# Minibinder variants against a Cycloclasticus UPF0033 domain-containing protein

Target sequence: MKYDITLDAKGLNCPLPLLRLKQQLQKSSPGDIIKMLATDPASHLDVGVFIDKSNHQMLRHERDDDIQCFYIKVAD

Starting minibinder: QEYSKKQEEVLAKAVHRVADKYNLTRKGYVVLLLEFIDLIFENEAASMSLKEFKKLIKEIEKYLEKEVKAGKFERYINQ

None of these binders was made or assayed, so all structures and effects on binding are computed predictions.

## The N-terminal loop and the two binding helices

The first step combined Q1P, Y3P and V31A, and it ranked far worse than the start. In the binder's N-terminal loop, Gln1 had made a backbone hydrogen bond to target Gln23 and Tyr3 had rested on target Leu19. Val31, on binder helix 2, had met target Lys53. The variant could not be placed reliably on the target, so its contacts were unknown and no single mutation could be blamed. The start remained the working design.

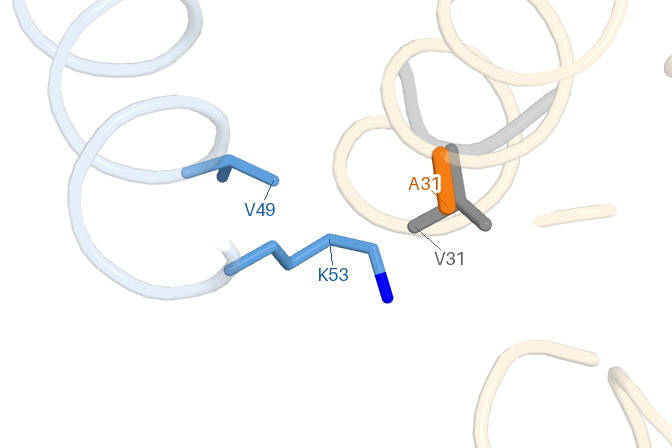
V31A beside target Val49 and Lys53, with the old side chain in gray, the new one in orange and target residues in blue. Throughout, dashed lines are the polar contacts of just the one model drawn; only those that persist from model to model count as bonds in the text.

E8Y, L34V and D38E together were predicted to weaken binding greatly. On binder helix 1, tyrosine reached target Pro15 and Leu16 but gave up the salt bridge from Glu8 to target Arg20. On helix 2, the shorter Val34 kept target Phe50 and exchanged Lys22 for Lys53, while Glu38 preserved the salt bridge to target Lys22. Losing the Arg20 pairing may have contributed, and a new bridge from binder Glu35 to target Lys53 did not rescue the variant.

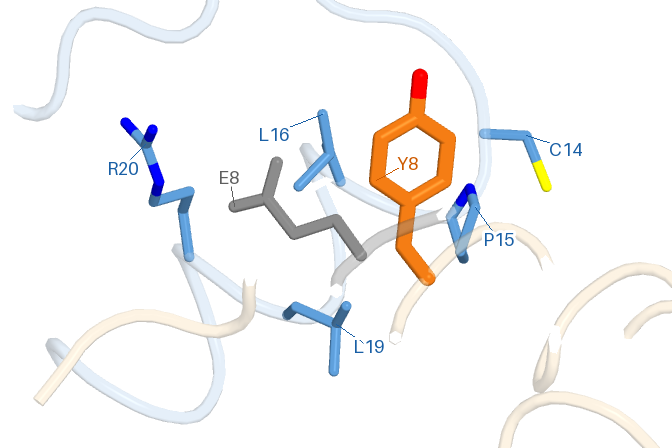
E8Y with target Pro15, Leu16, Leu19 and Arg20.

## Helix 2, from target Cys14 to Phe50

Y29L ranked better and became the working design. Binder Tyr29 had lain against Cys14 in a target loop, which the leucine only grazed. Elsewhere, binder Leu11 gained contact with target Pro15, and binder Leu34 lost target Lys22. A side chain slimmer than the aromatic ring may have let helix 1 settle against the target.

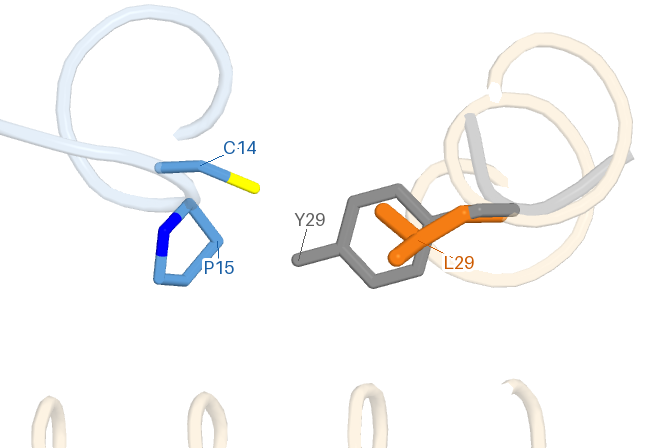
Y29L next to target Cys14 and Pro15.

Weaker binding was predicted for L33Y. Like the leucine, binder Tyr33 sat against target Pro15 and Leu18, and it added a hydrogen bond to the Pro15 backbone. However, binder Leu11 came away from Pro15 and Leu34 returned to target Lys22, reversing the shifts seen with Y29L. The ring's bulk probably cost more than its hydrogen bond supplied.

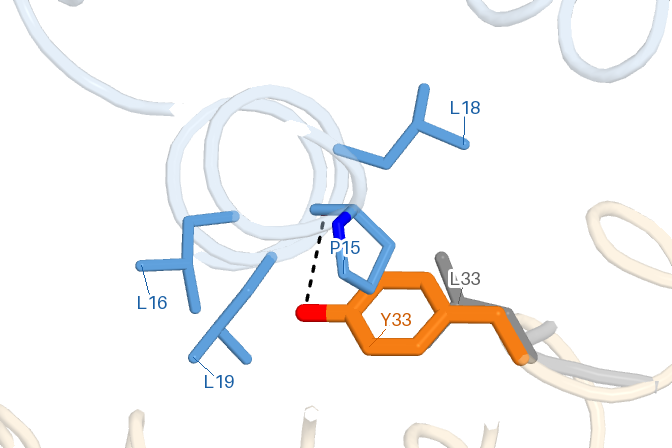
L33Y among target Pro15, Leu16, Leu18 and Leu19.

The step carrying Q1R, E2D and L34H ranked far worse. The binder's loop changed little: Arg1 kept the backbone hydrogen bond to target Gln23, and Asp2 stayed at the fringe. Binder His34 retained target Phe50 and added a hydrogen bond to target Lys22. A polar ring may suit the surface around Phe50 less well than leucine does, although L34H was not tried alone.

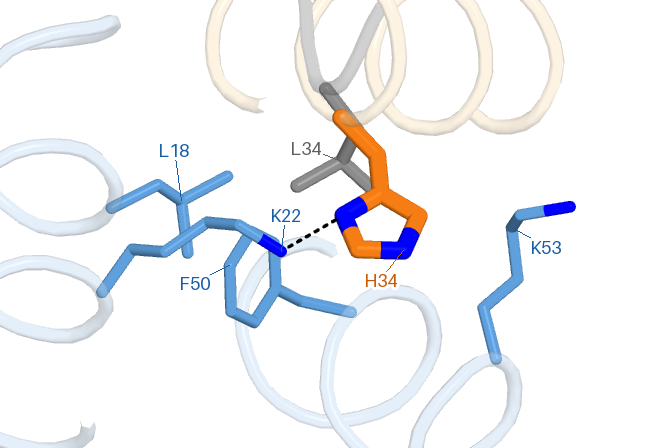
L34H with target Leu18, Lys22, Phe50 and Lys53.

L29M left predicted binding about the same, and Leu29 was kept. Methionine, like leucine, only brushed target Cys14. This fitted the idea that the position accepts a nonpolar side chain less bulky than tyrosine without demanding an exact shape.

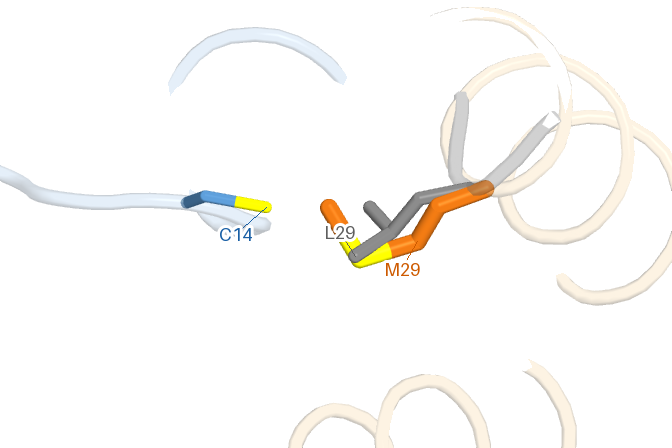
L29M beside target Cys14.

Combining R26E, L33N and I37T gave a design that ranked worse. Binder Arg26 had formed a salt bridge with target Asp46 and touched Cys14 and Leu45. Glutamate kept only Leu45 and brought a negative charge near an acidic patch. Binder Asn33 lost target Leu18 but hydrogen-bonded to Asp46, while Thr37 kept target Leu19 and Lys22 and hydrogen-bonded to the lysine. The new polar contacts apparently did not repay the lost charge pair and nonpolar surface, though contacts also shifted elsewhere.

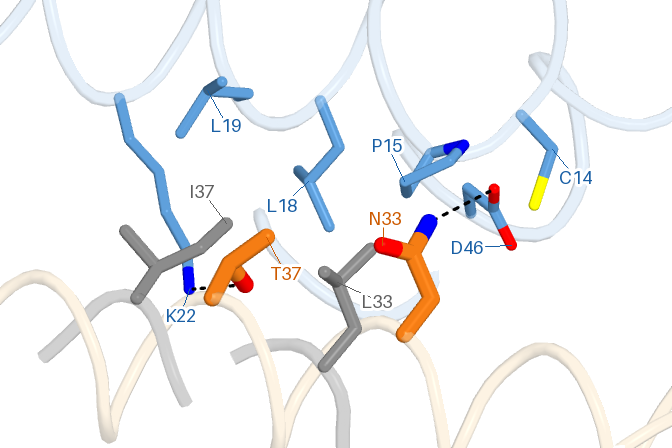
I37T and L33N with target Pro15, Leu18, Leu19, Lys22 and Asp46.

L11A, R26E and K27F were together predicted to weaken binding sharply. In the working design, binder Leu11 had covered target Pro15, Arg26 had paired with target Asp46, and binder Lys27 had lain along target Val49. No dependable model of the new complex emerged. Both steps containing R26E fared poorly, which cast suspicion on the charge reversal without isolating it.

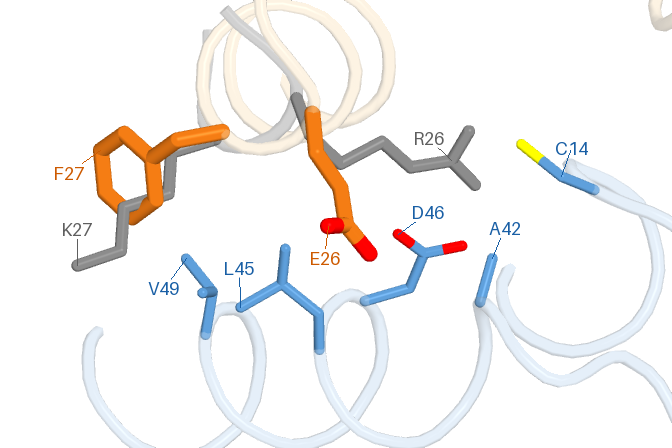
R26E and K27F facing target Ala42, Leu45, Asp46 and Val49.

## The target helix around Leu19 and Gln23

F41M ranked worse. Phe41, on binder helix 2, had spread across target Leu19, Lys22, Gln23 and Gln26. Methionine held only Lys22 and Gln26, and the backbone hydrogen bond from binder Gln1 to target Gln23 disappeared. A narrow, flexible chain seemed to cover this stretch of helix less well than a broad ring.

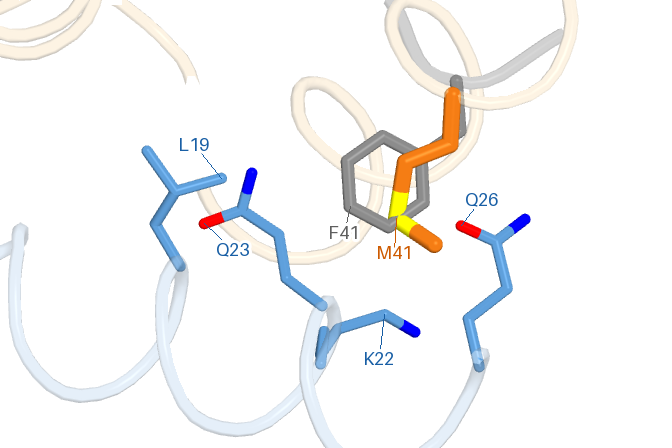
F41M against target Leu19, Lys22, Gln23 and Gln26.

At the same position, F41V brought a large drop in predicted binding. Valine made only a glancing contact with target Gln26, probably because it was too short to span the site. The binder's loop also lost its hold, with Gln1 leaving target Gln23 and Tyr3 leaving target Leu19. Binder Glu8 and Leu11 moved onto Leu19, but this did not make up the difference.

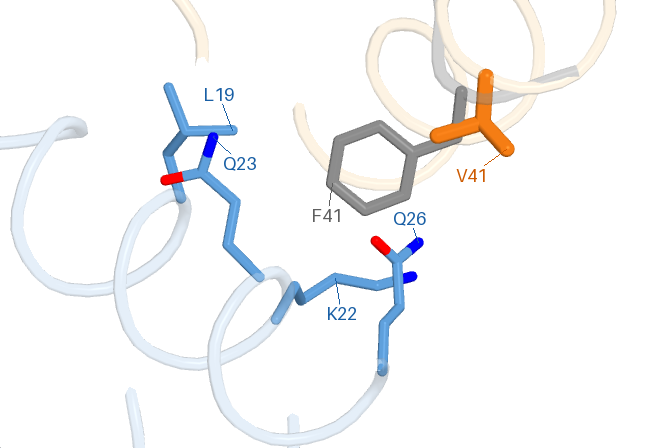
F41V with target Leu19, Lys22, Gln23 and Gln26.

Y3L, in the binder's loop, ranked worse. Tyr3 had leaned on target Leu19 and Gln23, whereas leucine kept Leu19 and met Gln23 through a backbone hydrogen bond. Binder Glu2 gained a salt bridge to target Lys27, and Glu8 and Leu11 reached target Leu19. However, binder Phe41 lost Leu19 and Leu11 lost target Pro15, and these losses may have outweighed the gains.

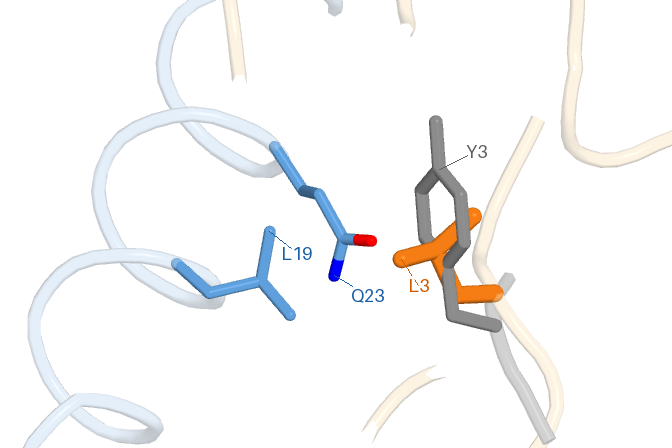
Y3L beside target Leu19 and Gln23.

Y3F, A12S and L33A together were predicted to strengthen binding greatly, and all three joined Y29L in the working design. Binder Phe3 rested on target Leu19 and took over from Gln1 in making a backbone hydrogen bond to target Gln23. Binder Ser12 and Ala33 both stayed on target Pro15, although the alanine no longer reached Leu18. Binder Glu2 paired with target Lys27, and Glu8 and Leu11 gained target Leu19.

Much of this had also happened with Y3L, but here Leu11 kept target Pro15 and Phe41 kept target Leu19. An aromatic ring at position 3, or a closer approach allowed by the small Ala33, could explain the difference. The step did not separate these possibilities from any effect of Ser12.

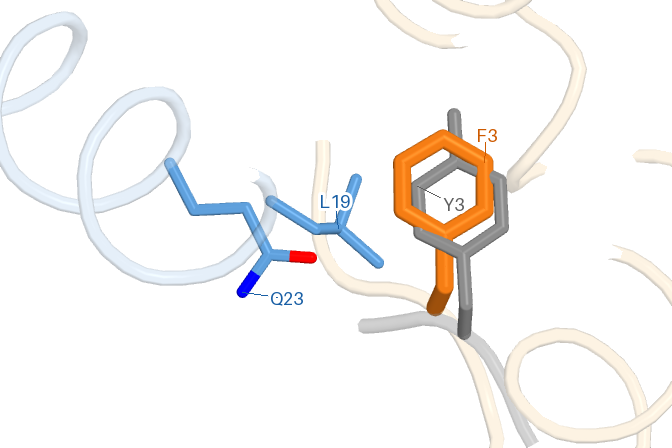
Y3F beside target Leu19 and Gln23.

I37W ranked far worse than this new working design. Binder Ile37 had fitted among target Leu18, Leu19 and Lys22. Tryptophan left Leu18 and extended to Gln23 and Gln26, a surface already served by binder Phe41. The Phe3 backbone hydrogen bond was lost, as were the contacts of binder Glu8 with target Leu19 and of Leu11 with target Pro15. The large indole appeared to crowd its neighbors out of position.

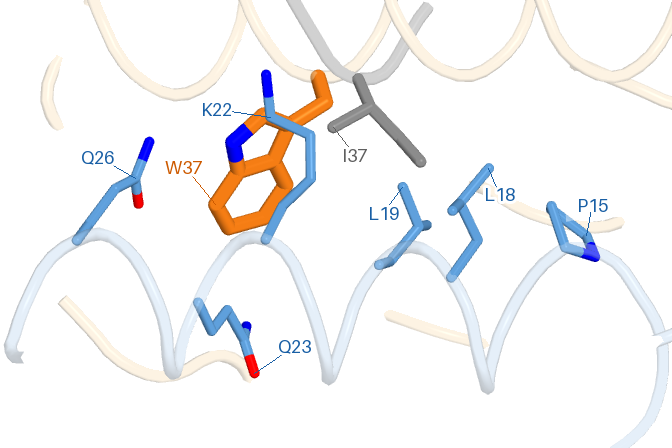
I37W with target Leu18, Leu19, Lys22, Gln23 and Gln26.

For E2Q, E8W and K27Y, the prediction was much weaker binding. Binder Gln2 could not keep the salt bridge to target Lys27. Trp8 covered target Leu16, Leu19, Arg20 and Gln23 but lacked the charge to pair with Arg20, while binder Tyr27 simply stayed on target Val49. A salt bridge from binder Arg26 to target Asp40 was also lost. As in the step containing E8Y, added aromatic surface seemed a poor trade for charge pairing, though neither mutation at position 8 was tried alone.

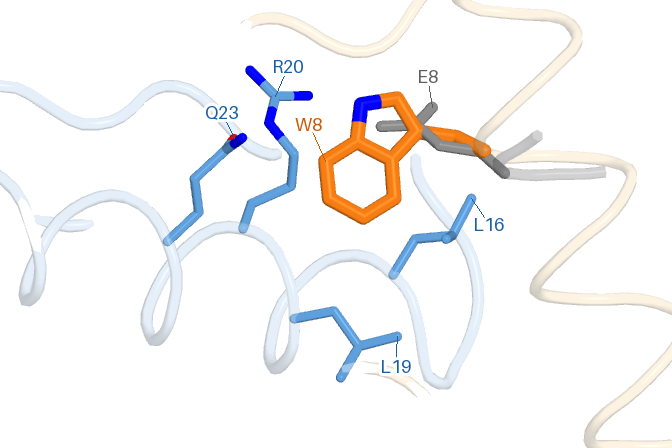
E8W among target Leu16, Leu19, Arg20 and Gln23.

F41L ranked about level with the working design, which kept Phe41. Leucine reached the same target residues, Leu19, Lys22, Gln23 and Gln26, but only lightly, and binder Glu2 lost its salt bridge. The contacts did not explain why this cost so little. Methionine and valine had been tried in an earlier working design, so they were not strictly comparable.

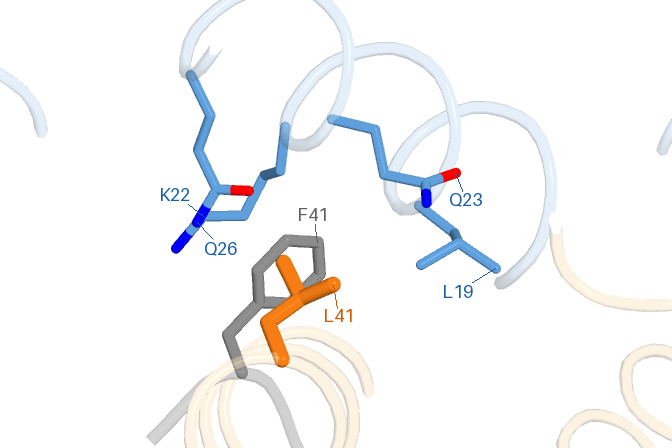
F41L against target Leu19, Lys22, Gln23 and Gln26.

## Target Lys22, the Asp46 helix and the Cys14 loop

D38N made no appreciable difference to predicted binding and was not adopted. The salt bridge from Asp38, on binder helix 2, to target Lys22 became a hydrogen bond from asparagine. A neutral polar partner of similar size was apparently enough for this lysine.

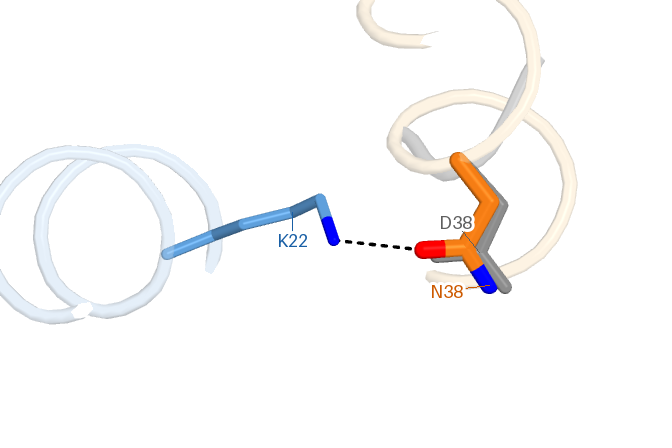
D38N next to target Lys22.

With V30A the ranking hardly moved, and Val30 stayed. On binder helix 2, alanine still touched target Asp46 and Val49, and binder Lys27 picked up target Leu45. The extra methyl groups of valine therefore seemed to add little here.

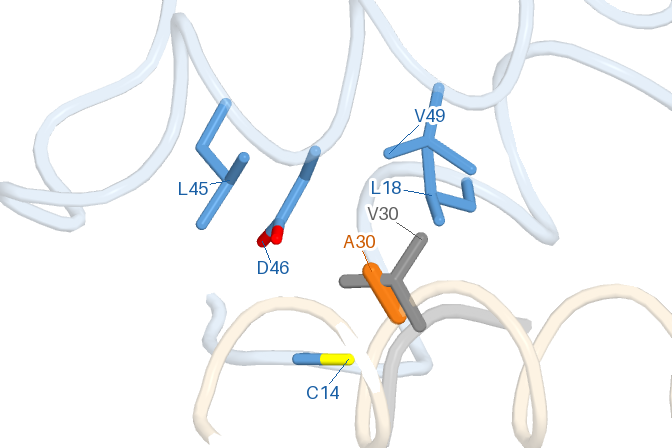
V30A with target Leu45, Asp46 and Val49.

H16M, on binder helix 1, was predicted to be roughly neutral and was not carried forward. His16 had hydrogen-bonded to the backbone of target Cys14. Methionine merely skimmed that residue, and binder Ser12 lost target Pro15. The hydrogen bond may have been worth little, as often happens where water can satisfy the same groups.

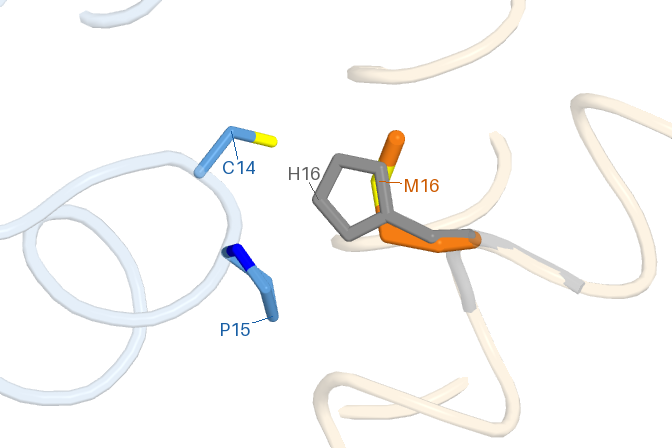
H16M near target Cys14 and Pro15.

## The whole interface

The best design carried Y3F, A12S, Y29L and L33A. It ranked far better than the start, and its interface was predicted with confidence.

Final sequence: QEFSKKQEEVLSKAVHRVADKYNLTRKGLVVLALEFIDLIFENEAASMSLKEFKKLIKEIEKYLEKEVKAGKFERYINQ

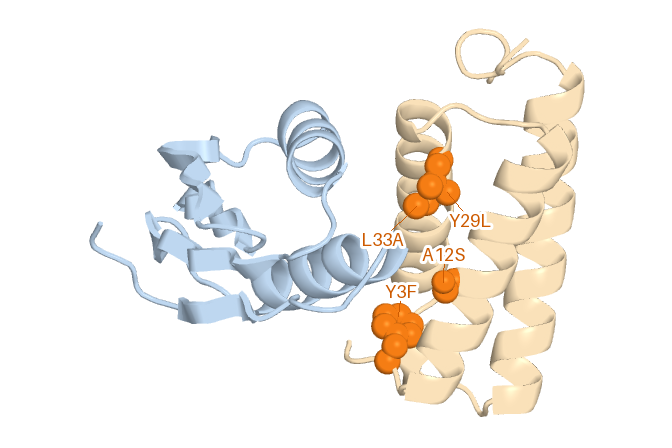
The final complex, with the target in pale blue, the binder in pale orange and side chains that differ from the start as orange spheres.

The predictions favored nonpolar cover along the target helix from Pro15 to Gln26, supplied by binder Phe3, Leu11, Ile37 and Phe41, with Leu34 reaching across to target Val49 and Phe50. Position 3 did best with an aromatic ring. Position 41 accepted phenylalanine or leucine, but methionine ranked lower and valine much lower. Near target Cys14 and Pro15, less bulk was favored: leucine or methionine at binder position 29 and, within a combined step, alanine at 33 with serine at 12.

Around this core, the favored design matched the target's charges, with binder Glu8 against target Arg20, Glu2 against target Lys27, and Arg26 against target Asp40 and Asp46. The evidence for these pairs came from combined mutations. Binder positions 16, 30 and 38 each tolerated the replacement tried.

The predictions argued most directly against large aromatics at binder positions 33 and 37 and a short side chain at 41. More tentatively, they disfavored removing or reversing the charges at 8 and 26, putting valine or histidine at 34, and placing prolines in the N-terminal loop. An added hydrogen bond or a wider contact did not help when neighboring binder residues lost their hold on the target.